Target, a YdhG-like domain-containing protein from unclassified Microbacteriaceae: MAAPFLDAEDYLAHQSTDQANALRTLMDAIGESFPELEVTLAWNVPHFRQGKDYVAGLSAAKDWVSFSPWSKKVMGALRDRLAGYSTTENLIRIGLDHSIDTALFIDLVAARLDEIASDSGL

Starting design, an antibody Fv: VH: EVQLEESGPELVKPGASVKISCKASGYDSTIKAMNWLRQKPGQGLEWIGWVNKYRTKYNEKFKDKATLTADTSSSIVYMHLSSLTSDDNAVYFCTRYKFLLYTRYWGEGTLLTVSS VL: DILMTQTPLSLPVSLGDQASISCRSSQSLVRSNGNTLLEWYLQKPGQSPTLLIYKVSNRASGVPDRFSGSGSGTDFTLKISRVEAEDLGVYYCFQSREYPLTFGAGTKLEVK

The two are predicted to dock like this:
């Protein structure tokens, strides 16, 4: 596995131009829509957190970037809008050479935040 | 580059209400957080809150004075100020934060004058 | 609420002088990820504020290197090594560590 990165900016600096641009586009959209979220590295890749709760995880692969809303329920709830993407139960793969529908990913984060709020007694 | 268009100056009577608008250039005016600030004449800046179509966050000081809304059909963000007095005389700015560039884009400000 | 205290409130200078502005927060501005969420803004007369420094010491894009920020925890300083006419205006420190977001009262940099 790659050596530990210092922070999210260090992680981005070690990606290809296309990978970094895609990740920056997503991270800007999320951070600008939910300014209270904190960015850190977890498992050596960027994550958005609310307190101790993981809200979104992002990483680069050779031919795509990956996004996770950290919830199978959220993935299921927005399944119809994900039909055009390659997905797992909890990951969305985003091609590097197309414009990114940032509204979709912001909606995924909003749904994850709603889920956390519903579970907050926990 | 983001350009923020605020509604023009307002002159209102005490006790009235006013609704100030802010529109960002581009496609997602109501998705990203739009902050509102106040600057009274000759004074510093106060954060009022922020709004998008998902969330609203208020400075407790302003929760009984200001109501922030986002109209997704028009892509306009509004701040409604109620029960106006001369204490509300100020310029009101909308601002947007560019997350990874650590840059804020500011509207030109909306001057509110509450006539006595 | 985090109180941001700036000193001085008025700073008269001759052009070419060094200027130094202090900001103290009532609580630490360090987040759990190690970032210190302290910014400096300049508001020129009749204009909206513009960002100079973020995360204590990082210059925003296009900001001249005569501006430098330093500090830690609760005590912060903005320095201008050689004041130019375009630097005149009111300087604000700002914290985004926690809500409500708060500004210092401002420091007016003016020609004596």

The site is largely acidic. It takes in the target helix bearing D28 and E32, the F34–E36 loop, a strand through E38, and a second helix around D107. Antibody residues are marked HC (heavy chain) or LC (light chain) and numbered sequentially along each chain; unmarked residues are the target's. All structures and effects on binding come from computer prediction, not from measurement. Each variant is compared with the reference, the best design so far, initially the starting design.

Problem: HC R55, in CDR-H2, rests against F34 and forms a salt bridge with D114. What does HC R55→F do?

Solution: Predicted binding is essentially unchanged, so the reference stays. The phenylalanine keeps the F34 contact and reaches L113. The added nonpolar contact may offset the lost salt bridge.

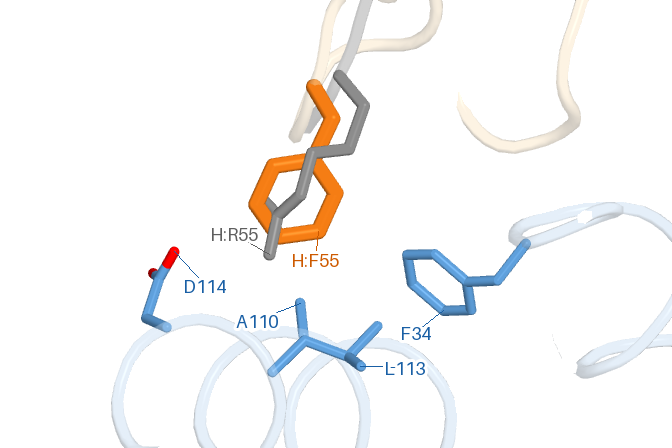
HC R55→F near F34, L113 and D114, with the old side chain gray, the new one orange and target residues blue. In every panel, a dashed line is a polar contact in that particular model; some don't hold up in repeat predictions, and the text doesn't count them.

Problem: LC R31, in CDR-L1, lies along E38 and pairs with its charge. How does LC R31→F fare?

Solution: The calculation strongly disfavors it, and it is dropped. The model finds no reliable placement for the antibody, so new contacts cannot be read. A neutral ring is probably a poor substitute for a positive partner to E38.

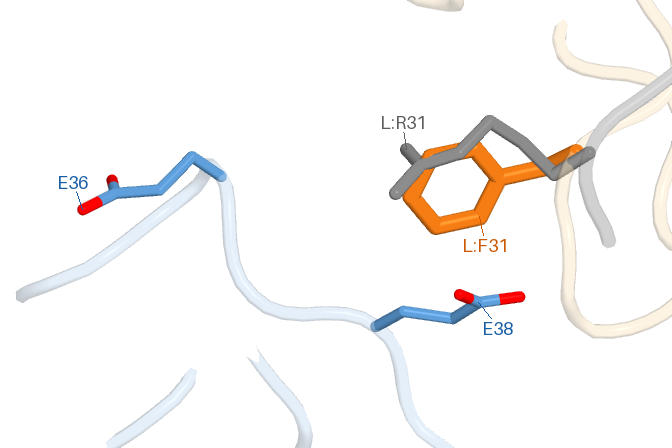
LC R31→F near E36 and E38, with the variant laid onto the earlier design's pose.

Problem: HC N52, in CDR-H2, hydrogen-bonds to the backbone of S33. What follows from HC N52→F?

Solution: Predicted binding is much weaker, and the change is discarded. The docking becomes uncertain. Phenylalanine's side chain cannot make that hydrogen bond and may be too bulky so near the target's backbone.

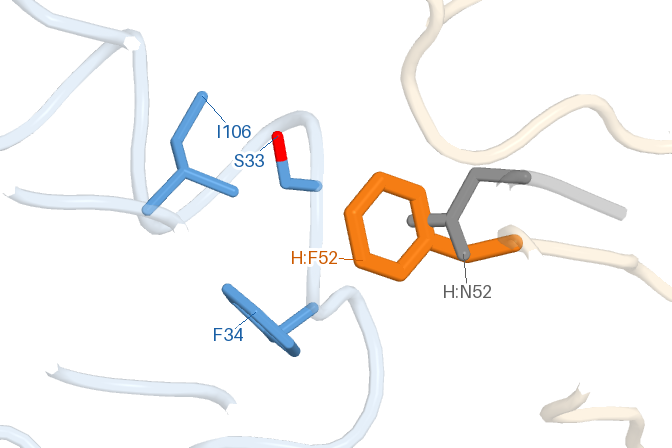
HC N52→F near S33, F34 and I106.

Problem: LC Y99, in CDR-L3, touches E36. What is the effect of LC Y99→D?

Solution: The modelled interaction holds about level, and the reference stands. The aspartate puts a negative charge near E36, and LC N33 stops packing against E38, while HC Y102 gains a hydrogen bond to E9. These shifts may cancel, or this position may simply contribute little.

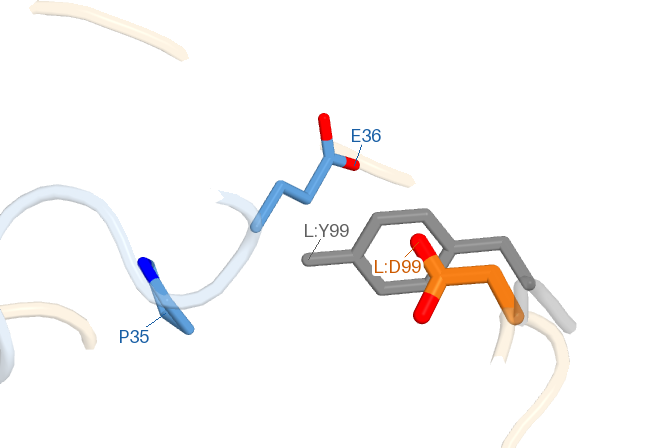
LC Y99→D near P35 and E36.

Problem: HC F99, in CDR-H3, nestles among M27, D28, G31, E32, V39 and F48, and its backbone hydrogen-bonds to E32. What happens with HC F99→K?

Solution: The modelled interaction gets far weaker, so the phenylalanine stays. No dependable pose emerges. Although acids lie nearby, the ring occupies a partly hydrophobic pocket, which a flexible, charged lysine would presumably fill poorly.

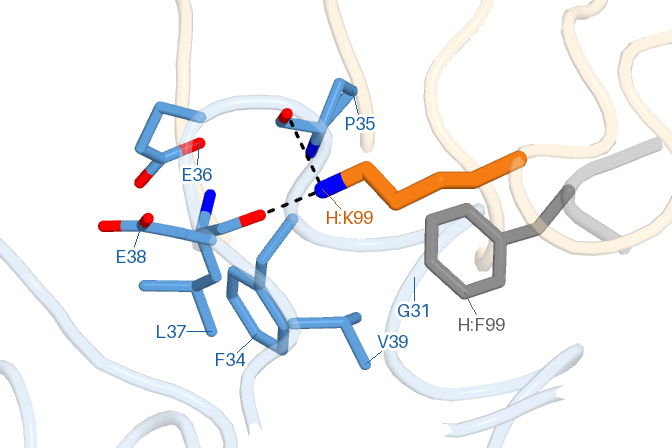
HC F99→K near G31, the F34–E36 loop and V39.

Problem: HC W50, in CDR-H2, sits against P35. How does HC W50→S compare?

Solution: It is heavily disfavored by the calculation and is set aside. The model cannot settle on a binding arrangement. Aromatic faces stack well on proline, and serine likely leaves a gap there; the tryptophan may also brace the neighboring antibody loops.

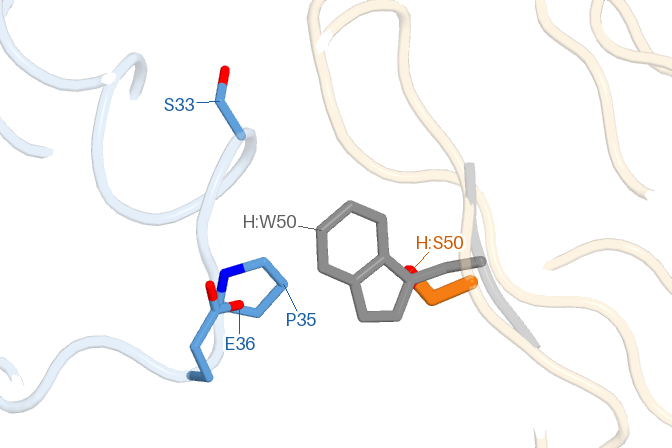
HC W50→S near S33, P35 and E36.

Problem: HC R55 contacts F34 and D114 in the reference. What does HC R55→P do?

Solution: Predicted binding becomes far weaker, and the arginine is retained. The complex has no trustworthy pose. Since phenylalanine is tolerated here, the missing salt bridge alone is an unlikely cause. Proline may distort CDR-H2 or be too short to cover F34.

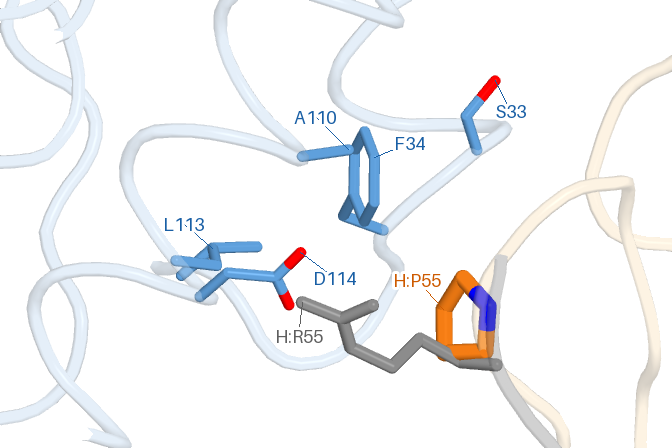
HC R55→P near F34, L113 and D114.

Problem: HC Y54, in CDR-H2, fits against F34, I106, D107 and A110, and hydrogen-bonds to D107. What comes of HC Y54→R?

Solution: The modelled interaction is much weaker, and the variant is dropped. Its position on the target is left in doubt. Arginine could in principle pair with D107, but tyrosine seems better suited, offering a ring for the nonpolar patch and a hydroxyl for the acid.

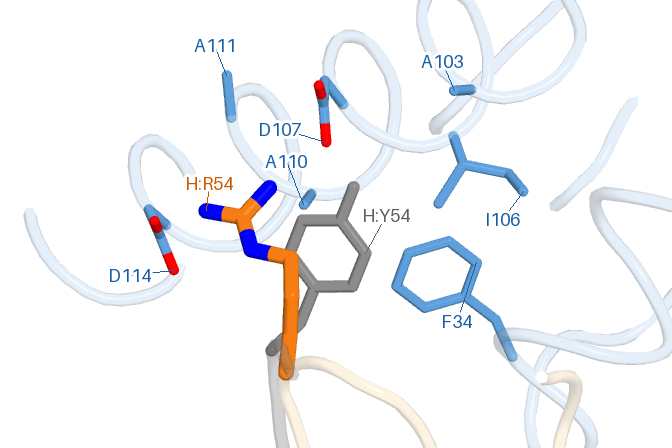
HC Y54→R near F34, I106, D107 and A110.

Problem: LC N33, in CDR-L1, lies against E38, hydrogen-bonds to it through its own backbone, and also bonds to the backbone of V39. How does LC N33→R fare?

Solution: Predicted binding is weaker, so the reference is unchanged. The arginine finds no lasting partner, and both LC R31's salt bridge and LC S32's hydrogen bond to E38 disappear. HC Y102 gains packing and a hydrogen bond with E9, evidently too little to compensate. The compact asparagine probably holds this loop against the target's strand.

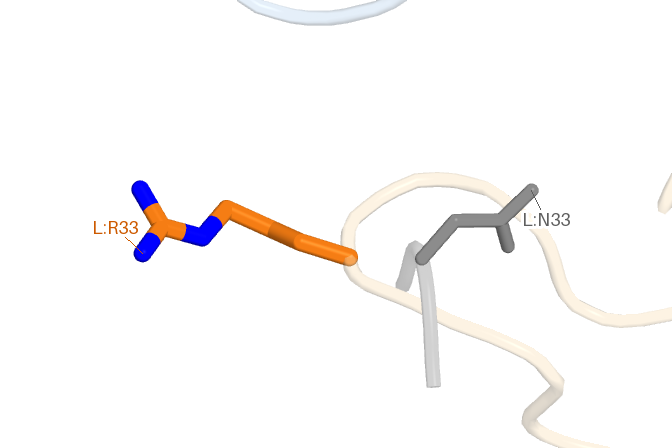
LC N33→R, with the earlier binder laid onto the variant's pose and no target residues drawn.

Problem: HC K98, in CDR-H3, forms a salt bridge with E32. What is the effect of HC K98→R?

Solution: The modelled interaction gets stronger, and this variant becomes the reference. The arginine pairs with both D28 and E32, and HC Y102 hydrogen-bonds to E9. Arginine's broad guanidinium group likely spans these acids, a helical turn apart, better than lysine's single amino group.

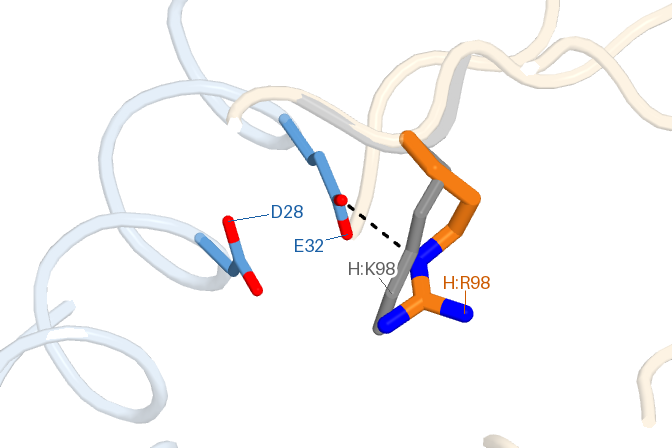
HC K98→R near D28 and E32.

Problem: HC K32, in CDR-H1, leans on E32 and makes a salt bridge with it. What happens with HC K32→Y?

Solution: The calculation favors it, and it joins HC K98→R in the reference. The tyrosine gives up the salt bridge but lies across A29 and E32. HC R98 now also packs against E32, and LC Y99 against E36. With HC R98 already pairing with E32, covering more of the helix may be worth more than another charge.

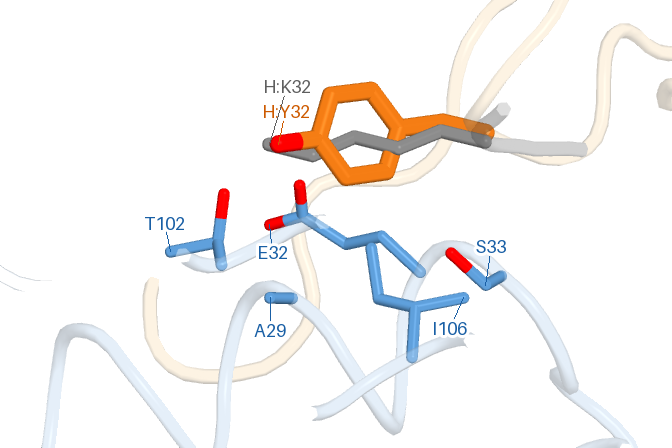
HC K32→Y near A29, E32 and S33.

Problem: HC I31, in CDR-H1, hydrogen-bonds to S33 through its backbone. What does HC I31→L do?

Solution: Predicted binding is stronger, and the change is carried forward with the previous two. Leucine preserves the backbone bond and adds contact with A103. Its branch lies farther from the backbone than isoleucine's, which plausibly helps it reach the second helix.

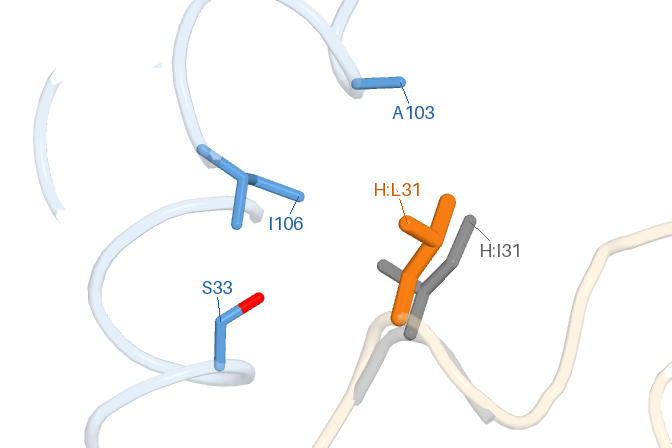
HC I31→L near S33, A103 and I106.

Problem: HC Y102, in CDR-H3, hydrogen-bonds to E9 in the reference. What follows from HC Y102→N?

Solution: The calculation shows no clear preference, so the tyrosine remains. The shorter asparagine makes no persistent contact with the target. The E9 bond therefore seems to count for little, which fits its appearance in earlier variants with neutral, weaker and stronger predicted binding.

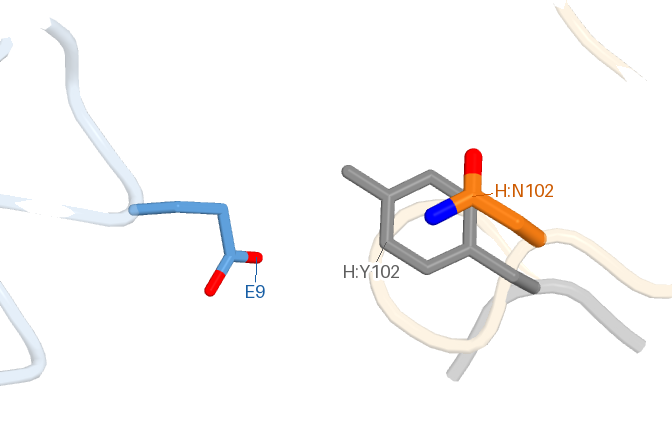
HC Y102→N near E9.

Problem: LC S32, in CDR-L1, hydrogen-bonds to E38 through both backbone and side chain. How does LC S32→T compare?

Solution: Predicted binding stays about the same, and the change is not adopted. Threonine keeps only the backbone bond, suggesting that the side-chain bond adds little.

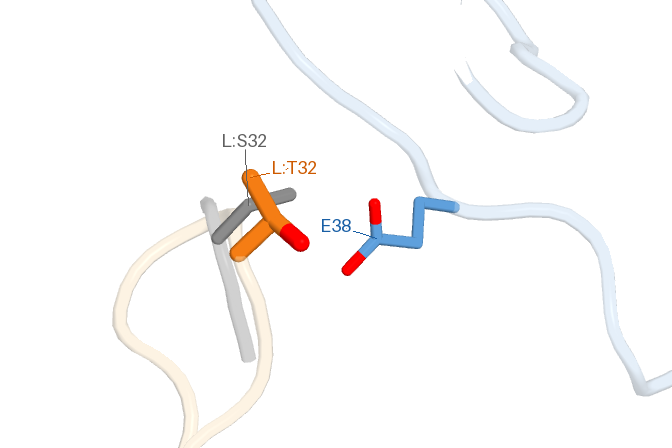
LC S32→T near E38.

Problem: HC R98 forms salt bridges with D28 and E32 and lies against E32. What comes of HC R98→H?

Solution: The modelled interaction gets much weaker, and the arginine is kept. Histidine touches D28 and hydrogen-bonds to E32, but the salt bridges are gone and HC F99 loses contact with M27. Histidine is shorter and mostly uncharged at neutral pH, so its standing below lysine and arginine suggests a need for reach and positive charge.

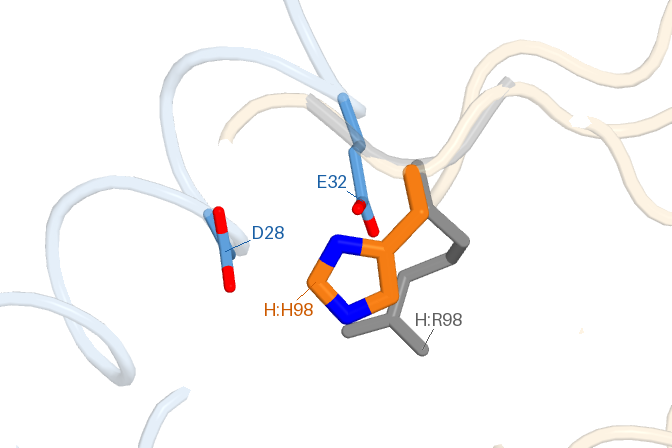
HC R98→H near D28 and E32.

The best design overall combines HC I31→L, HC K32→Y and HC K98→R. Its predicted binding is much stronger than the starting design's, and its interface is modelled with confidence. In that model the unchanged HC R96 also forms a salt bridge with E32.

Final design: VH: EVQLEESGPELVKPGASVKISCKASGYDSTLYAMNWLRQKPGQGLEWIGWVNKYRTKYNEKFKDKATLTADTSSSIVYMHLSSLTSDDNAVYFCTRYRFLLYTRYWGEGTLLTVSS VL: DILMTQTPLSLPVSLGDQASISCRSSQSLVRSNGNTLLEWYLQKPGQSPTLLIYKVSNRASGVPDRFSGSGSGTDFTLKISRVEAEDLGVYYCFQSREYPLTFGAGTKLEVK

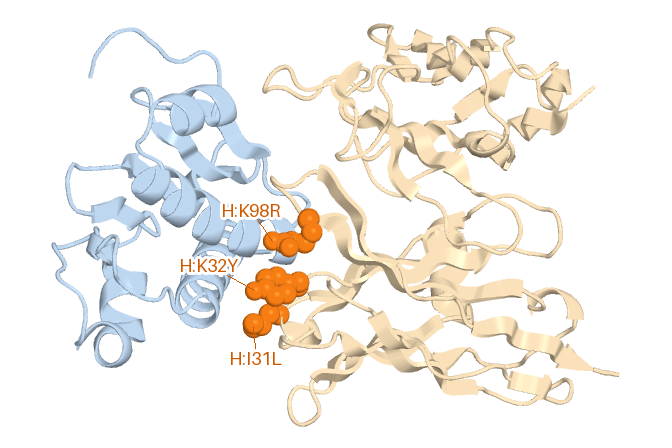
The whole final complex, with the target pale blue, the binder pale orange and side chains that differ from the start as orange spheres.

The predictions favor a binder that combines well-placed positive charges with aromatic packing. The charges are arginine at HC 98, facing D28 and E32, and arginine at LC 31, facing E38. The aromatics are HC F99 in the pocket by M27, V39 and F48, HC W50 on P35, and HC Y54 between F34 and the second helix. Tyrosine at HC 32 and leucine at HC 31 extend the packing to A29 and A103. Compact asparagines at HC 52 and LC 33 suit hydrogen bonding to the target's backbone. HC 55, HC 102, LC 32 and LC 99 each tolerate a substitution, though without predicted gain.

The calculations disfavor shrinking HC W50, putting proline at HC 55, enlarging either asparagine, and removing the charge at HC 98 or LC 31. They also argue against adding positive charge merely because the site is acidic: at HC 54, HC 99 and LC 33 it weakens predicted binding, apparently because fit matters more there.